# Varying a minibinder against Golgi SNAP receptor complex member 1

A histidine on one of the target's helices sat at the centre of this site, with two asparagines and two tyrosines of the starting binder gathered around it. The target was Golgi SNAP receptor complex member 1 from Malvoideae, possibly a single domain of it.

Target sequence: MTDPNLDLQESGWEELRREARKIEGDLDVKLSSYAKLGARFTQGAYLDTGSPTVGSSRSWKSMEMEIQSLLEKLLDINDAMSRCAASAASTTSVTQKLARHRDILHEFTQVYLLSTL

Starting minibinder, 83 residues: SREAAERVERYFKRIREILSKKIKEENLRYFEKSADIALNAFKNGNPNFKRQVRLVKRNYMQYDPKNKELKELFEKIIEEGDQ

Computed backbone of the complex, before any changes:
């Protein structure tokens, strides 16, 4: 016998996880790009072919704001996943996956804080 | 001020103590590094201080979300940024 409320809860959980993984991927790319811009500035190499980063203090700041926004969105999703896990008949699998998303969030937060020194 | 920085440091140390009972050592190390970054931002007058602390608070309150002391400690740190 399938509980319709449990099915709805599991569907919402999977949607939240899908969204979390998308933002985690976006953050990975953005943080890598942000680090590359920082290295180019410290090397003084932004005068290479096509000076692609001439306005780069503004570009760096814009990327910093994007990363901050993605972190806040990921925090919102992790909070929603926590509520979902707490309100339902959560399994060991759900609890472990939530813990993993929290670990990933901590790592991204630390990398971001270090990069904005 | 020097007194304000000492208060911020004490608040983070108490938070670490509370979290040490709730989270594994790896995540406690992440907290410690994040707190050190925020304390240095406070000492240097970095305009991002309050935003940084709010991110750290959001990261770690979920381990003990109904803990009034934990919430109040983070809020006191953020309030020091208004000084």
């Amino acid at each position: 016998m399938t509980d319709p409320n449990l099915d709805l809860q599991e569907s919402g959980w999977e949607e939240l996880r899908r969204e979390a993984r998308k933002i985690e991927g976006d953050l990975d790319v953005k943080l890598s790009s942000y680090a590359k811009l920082g290295a180019r500035f410290t090397q003084g190499a932004y005068l290479d072919t096509g000076s692609p980063t001439v306005g780069s203090s503004r570009s760096w700041k814009s990327m910093e704001m994007e990363i901050q926004s993605l972190l806040e969105k990921l925090l919102d999703i992790n909070d929603a996943m926590s509520r979902c896990a707490a309100s339902a008949a959560s399994t060991t699998s759900v609890t472990q996956k939530l813990a993993r998303h929290r670990d990933i969030l901590h790592e991204f937060t630390q990398v971001y804080l270090l990069s904005t020194l | 001020s020097r007194e304000a920085a000492e208060r911020v440091e004490r608040y983070f140390k108490r938070i670490r103590e509370i979290l040490s009972k709730k989270i594994k050592e790896e995540n406690l190390r992440y907290f410690e590094k994040s707190a050190d970054i925020a304390l240095n931002a406070f000492k240097n007058g970095n305009p991002n201080f309050k935003r940084q602390v709010r991110l750290v608070k959001r990261n770690y309150m979920q381990y003990d979300p109904k803990n009034k002391e934990l919430k109040e400690l983070f809020e006191k740190i953020i309030e020091e940024g208004d000084q």

Every structure and every effect on binding described here was computed, and none was measured.

The binder faced the target with two helices. Helix 2 ran along the target from D103, past the central H106, to the leucines L113, L114 and L117. Helix 3 also met target H106 and reached across to target L75, D76 and D79. Each trial mutated the template, meaning the best design up to that point.

## Trial 1: Q62N

Introducing Q62N into the binder left its predicted affinity about the same. Q62, on helix 3, had hydrogen-bonded to target D79, and asparagine kept that bond with an amide one carbon shorter. The starting design remained the template.

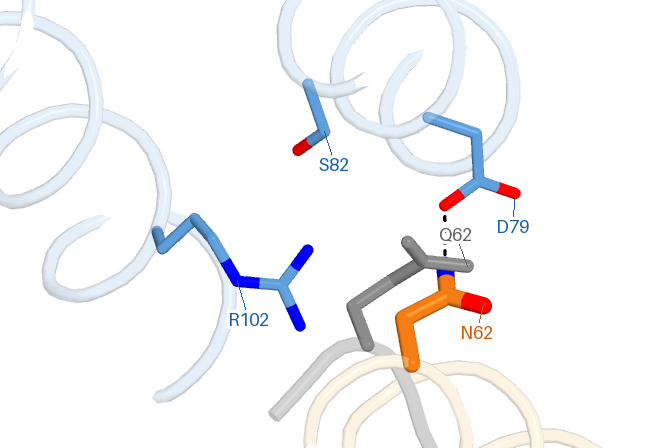
Q62N near target D79, S82 and R102, with the old side chain in gray, the new one in orange and target residues in blue. Here and below, any dashes link polar atoms that lie close in one sampled model; some don't hold up in repeat predictions, and the text doesn't count them.

## Trial 2: R58K+N59F

Relative to the template, the R58K+N59F variant reduced modelled binding. On helix 3, R58 had rested against target L75 and formed salt bridges with D76 and D79, while N59 had hydrogen-bonded to target H106 and T109. The variant could not be placed reliably, so its contacts were unknown. Lysine offers fewer hydrogen bond donors than arginine, and phenylalanine replaces a small amide with a bulky ring. Either could have been responsible, and neither was kept.

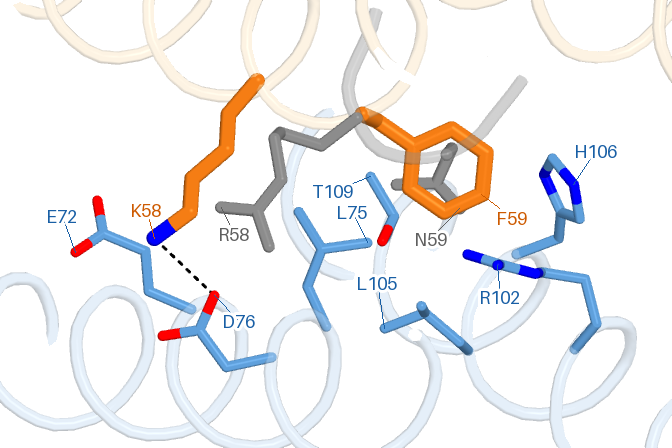
R58K+N59F among target residues including L75, D76, H106 and T109.

## Trial 3: K24Y+N59H

The computed outcome for K24Y+N59H, compared with the template, was a wash. The binder's loop residue K24 had paired with target D103, whereas tyrosine found no lasting partner. H59 kept a hydrogen bond to target H106 and lay against L75, L105 and H106, giving up T109.

Elsewhere, binder N27 moved its hydrogen bond from target D103 to H106, binder R58 lost target D79, and binder E26 came close to the like-charged target D103. Gains and losses may have cancelled, and the template was unchanged.

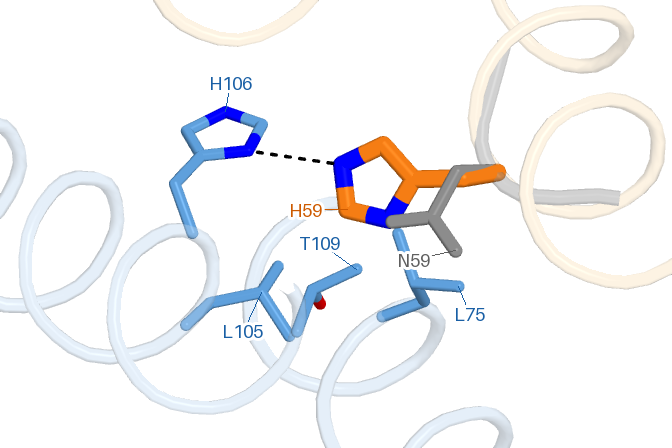
N59H with target L75, L105, H106 and T109, the old binder laid onto the new pose.

## Trial 4: N27Q

Putting N27Q into the binder made essentially no difference to its expected affinity. On helix 2, N27 had hydrogen-bonded to target D103 and touched H106. The longer glutamine kept only the hydrogen bond, and binder K24 lost its salt bridge to target D103, which suggested that the two lost contacts contributed little. The mutation was not carried forward.

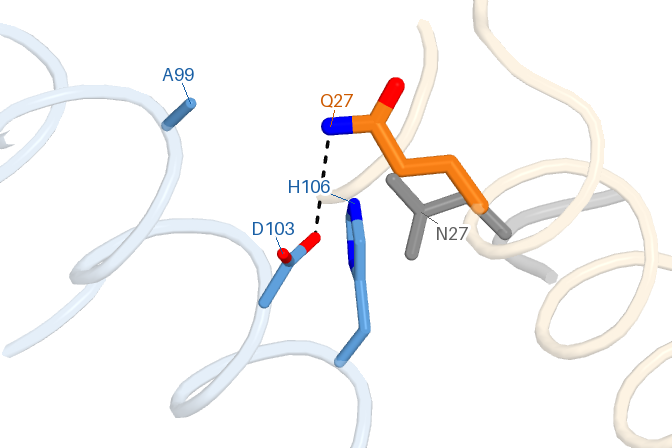
N27Q beside target A99, D103 and H106.

## Trial 5: L55S+Y63F

What L55S+Y63F did to predicted binding was weaken it. On helix 3, L55 had leaned on target Y112, and Y63 had both touched and hydrogen-bonded to target H106. No dependable structure of the complex emerged. Serine removes most of leucine's hydrophobic surface and phenylalanine lacks tyrosine's hydroxyl, but these possible costs could not be separated. The pair was dropped.

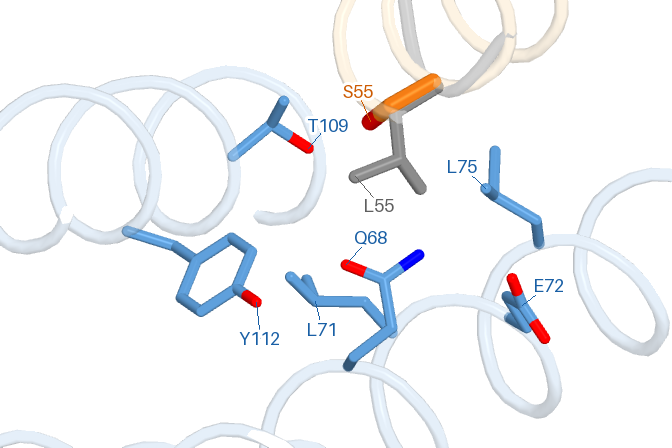
L55S laid onto the earlier design's pose, near target L71, L75, T109 and Y112.

## Trial 6: N59Y

For N59Y, the modelled result against the template was a loss. The asparagine had sat against target H106 and T109, and the tyrosine variant had no clear binding position. Histidine had been tolerated here in one pair, while phenylalanine belonged to a pair that fared worse, so a six-membered ring may have been too large for the space. The template kept N59.

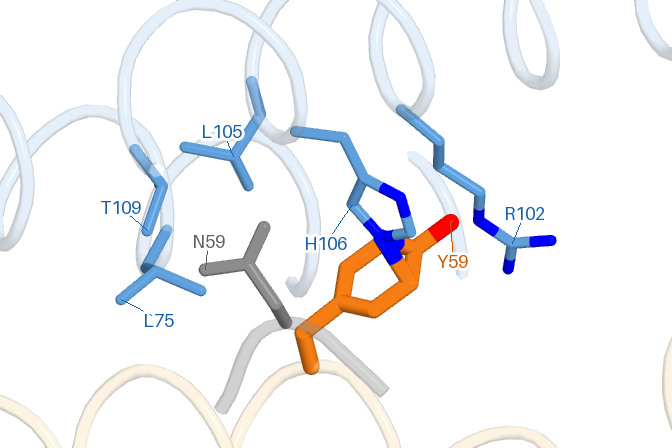
N59Y with target L75, R102, L105, H106 and T109.

## Trial 7: V56T+Y63I

Introducing V56T+Y63I decreased the binder's predicted affinity. V56, on helix 3, had only grazed target L113, while Y63 had engaged target H106 directly. The variant's placement was uncertain. Isoleucine has neither a ring nor a hydroxyl to offer the histidine, though adding a polar threonine, which helices tend to disfavor, could also have mattered. Both mutations were set aside.

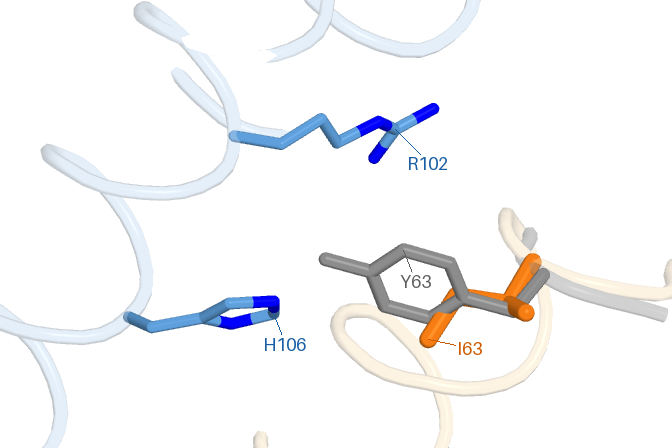
Y63I laid onto the earlier design's pose, beside target R102 and H106.

## Trial 8: E26K+Y60F

Relative to the template, the E26K+Y60F variant improved computed binding. E26, on helix 2, had made no consistent contact, but lysine reversed its charge and formed a salt bridge with target D103. On helix 3, F60 lay against target H106 as the tyrosine had, so that contact needed no hydroxyl.

Binder K24 and N27 released target D103, and N27 also left target H106. Meanwhile, binder R58 gained a salt bridge to target E72, and binder Q62 a hydrogen bond to target R102. Better charge matching was a plausible cause, although neither mutation was tested alone. This variant became the template.

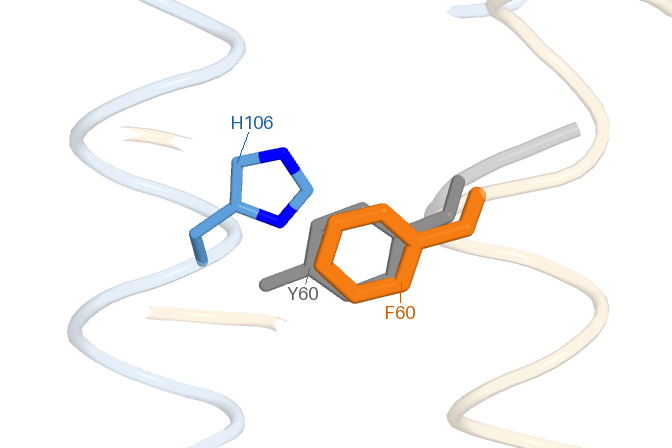
Y60F next to target H106.

## Trial 9: R58N

The predicted outcome for R58N, set against the new template, was a loss. Arginine had bridged to three acidic target residues, E72, D76 and D79, while lying across L75. Asparagine retained only the leucine contact. This single mutation suggested that the acidic patch needed a long, positively charged partner, and R58 stayed.

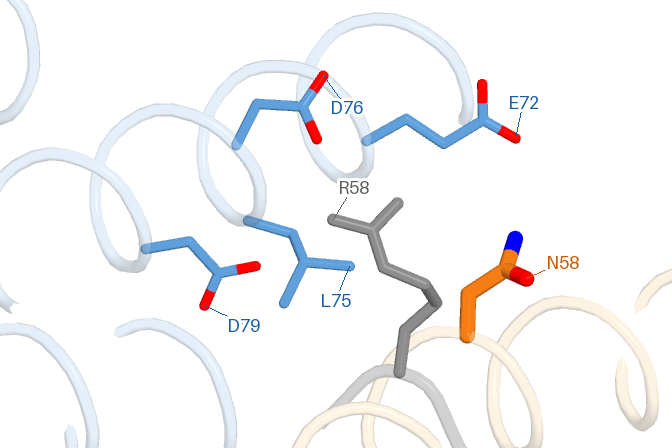
R58N facing target E72, L75, D76 and D79.

## Trial 10: R58E+Q62N

Bringing R58E+Q62N into the binder greatly decreased its expected affinity. R58 had served the target's acidic patch, and Q62 had hydrogen-bonded to target D79 and R102. The new contacts could not be established. Glutamate would probably be repelled where arginine had been attracted. Q62N had been harmless alone, but on an earlier template without the bond to target R102, so it may have shared the blame. Neither was retained.

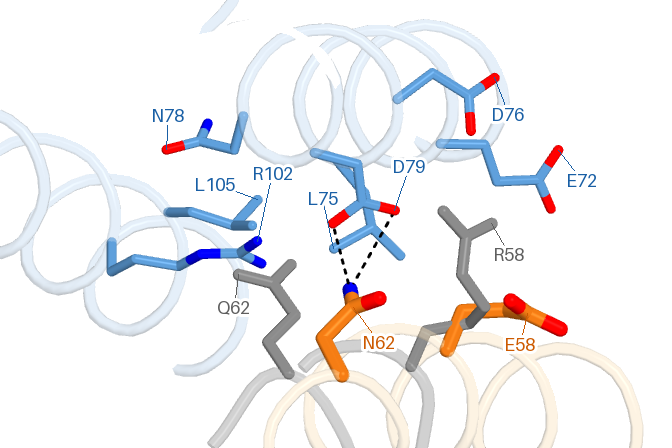
R58E+Q62N among target residues including E72, D76, D79 and R102.

## Trial 11: Y30Q+R58K

The effect of Y30Q+R58K on modelled binding was to reduce it. On helix 2, Y30 had spread over target H106, E107 and Q110. Glutamine still touched H106 and made a backbone hydrogen bond with Q110, but covered less of that target surface. K58 kept target E72 and L75 while losing D76 and D79, and binder R51 lost a salt bridge to target E64.

Positive charge alone thus did not reproduce arginine's contacts, perhaps because its broad guanidinium group can serve several acids. The missing ring could also have contributed, and the template stood.

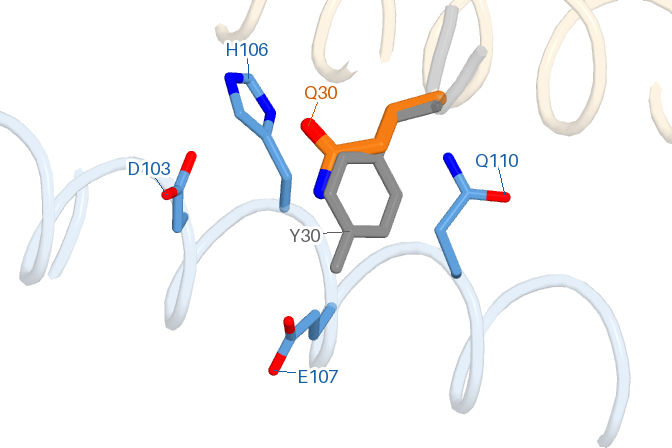
Y30Q with target D103, H106, E107 and Q110.

## Trial 12: Y30L+Y63W

For Y30L+Y63W, the computed result against the template was a large loss. Both binder tyrosines had bordered target H106, with Y63 hydrogen-bonding to it and also touching target R102. The variant yielded no trustworthy arrangement. Leucine may have covered too little, or tryptophan may have been too bulky and unable to replace the hydroxyl. Both tyrosines were kept.

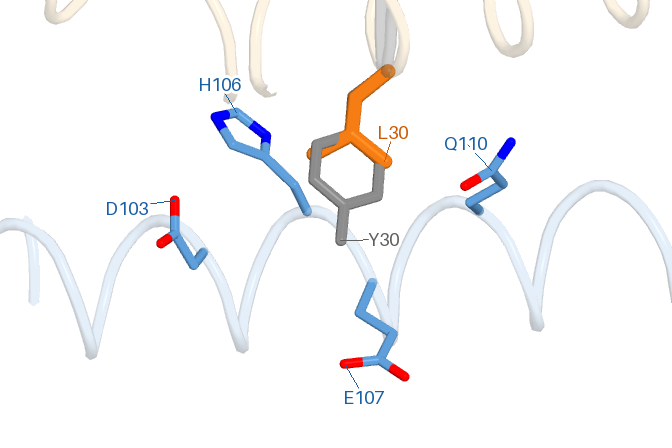
Y30L laid onto the earlier design's pose, near target D103, H106, E107 and Q110.

## Trial 13: I37L+V56R

Introducing I37L+V56R sharply lowered predicted affinity. I37, on helix 2, had nestled among target L113, L114 and L117, with binder V56 at the edge of that patch. How the variant would sit was unresolved. A long, charged arginine could have been costly in these nonpolar surroundings, and leucine's different branching could have spoiled the fit. The pair was discarded.

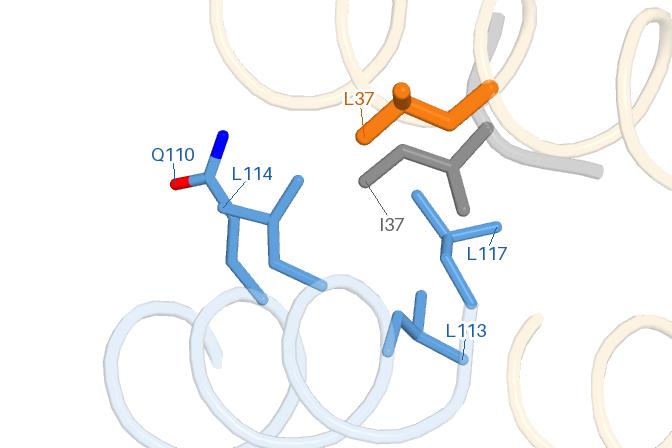
I37L laid onto the earlier design's pose, with target Q110, L113, L114 and L117.

## Trial 14: N40E

What N40E did to modelled binding was improve it. N40, on helix 2, had lacked a steady partner, whereas glutamate reached target L117. Binder N46, in the following loop, also gained a hydrogen bond to the backbone of target T116. No new salt bridge appeared, so the benefit may have come from glutamate's extra length and greater preference for helices. N40E joined the template.

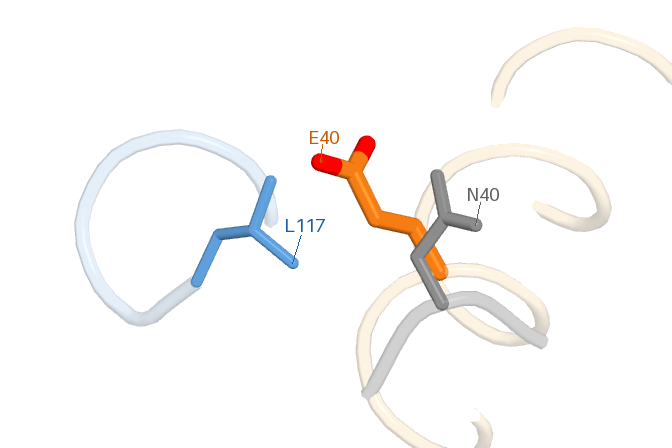
N40E beside target L117.

## Trial 15: I37V

The expected outcome for I37V, compared with the updated template, was weaker binding. Valine touched the same target leucines, L113, L114 and L117, and binder S34 even gained a hydrogen bond to target Q110. The contacts did not explain the result, though a side chain one carbon smaller may have filled the patch less snugly. I37 was retained.

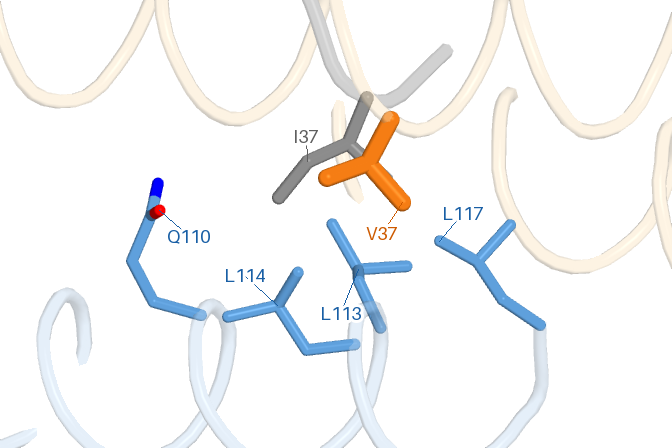
I37V against target Q110, L113, L114 and L117.

## Trial 16: S34V+L55N

Adding S34V+L55N to the binder greatly decreased its computed affinity. S34, on helix 2, had brushed target Q110 and L113, and L55 had rested on target Y112. No reliable complex was obtained. As in trial 5, a polar replacement for L55 accompanied a loss, consistent with a need for hydrophobic bulk there, but each case included a second mutation. The template did not change.

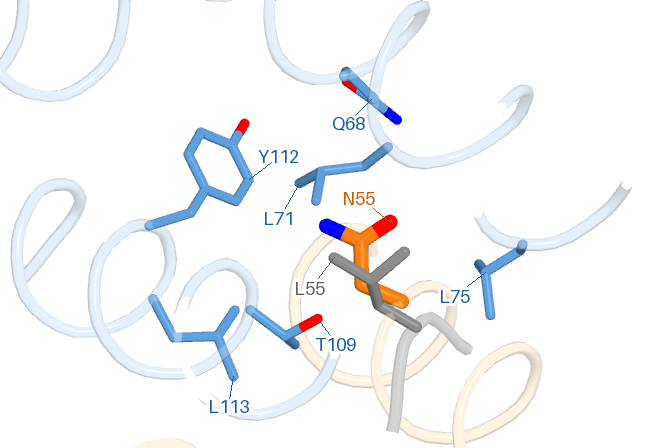
L55N among target Q68, L71, L75, T109, Y112 and L113.

## Trial 17: A38L+N44Q

Relative to the template, the A38L+N44Q variant strengthened predicted binding. Neither helix 2 position had made a lasting contact before, and afterwards L38 only skimmed target L113, as Q44 did target L117. Binder L55 gained contact with target L75, while binder N59 lost its hydrogen bonds to target H106 and T109.

These changes offered no clear explanation. Larger side chains at the rim may have adjusted how the helices sat, with neither mutation's share known. Both were carried forward.

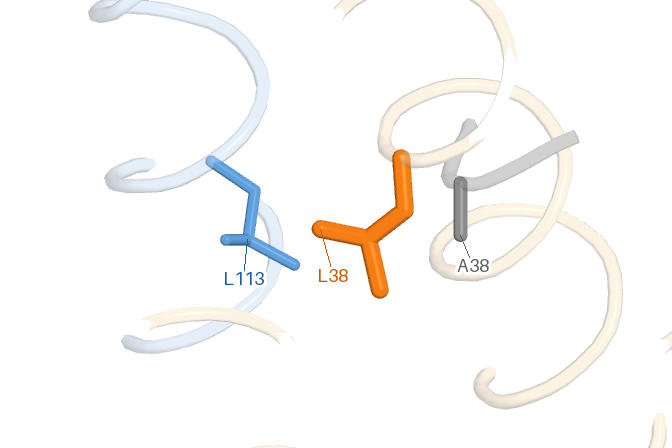
A38L near target L113.

## What this target wants from a binder

The best design overall carried E26K+A38L+N40E+N44Q+Y60F and was predicted to bind far better than the start.

Final sequence: SREAAERVERYFKRIREILSKKIKEKNLRYFEKSADILLEAFKQGNPNFKRQVRLVKRNFMQYDPKNKELKELFEKIIEEGDQ

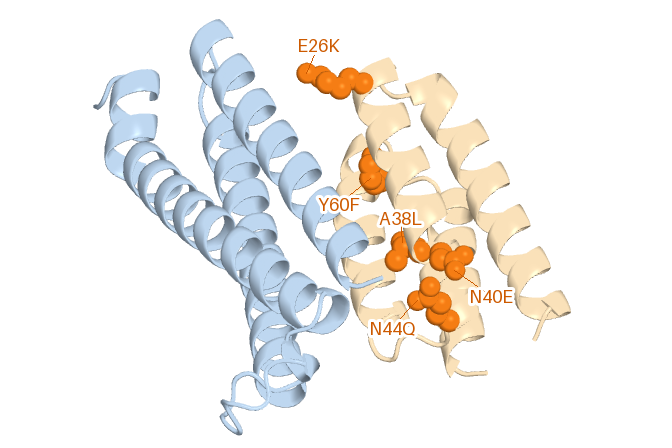
The whole final complex, with the target in pale blue, the binder in pale orange and side chains that differ from the start as orange spheres.

The predictions favored positive charge opposite the target's acids. Arginine at binder position 58, facing target D76 and D79, had the clearest support. Lysine at 26 paired with target D103, although it was tested only together with Y60F.

Around target H106, they favored aromatic binder residues, with tyrosines at 30 and 63 and phenylalanine at 60, all on evidence from paired mutations. Binder position 59 suited a compact side chain such as asparagine, whose hydrogen bonds appeared dispensable.

On the target's leucines, they favored close hydrophobic packing: isoleucine at binder position 37 against target L113, L114 and L117, and probably leucine at 55 against target L71 and L75. Longer side chains suited the binder's rim, namely glutamate at 40 and, jointly, leucine at 38 and glutamine at 44.

The predictions argued against a short neutral residue at binder position 58, tyrosine at 59 and valine at 37. With less certainty about the individual cause, they also disfavored an acid or lysine at 58, polar residues at 55 or 56, and replacing either tyrosine beside the target's central histidine.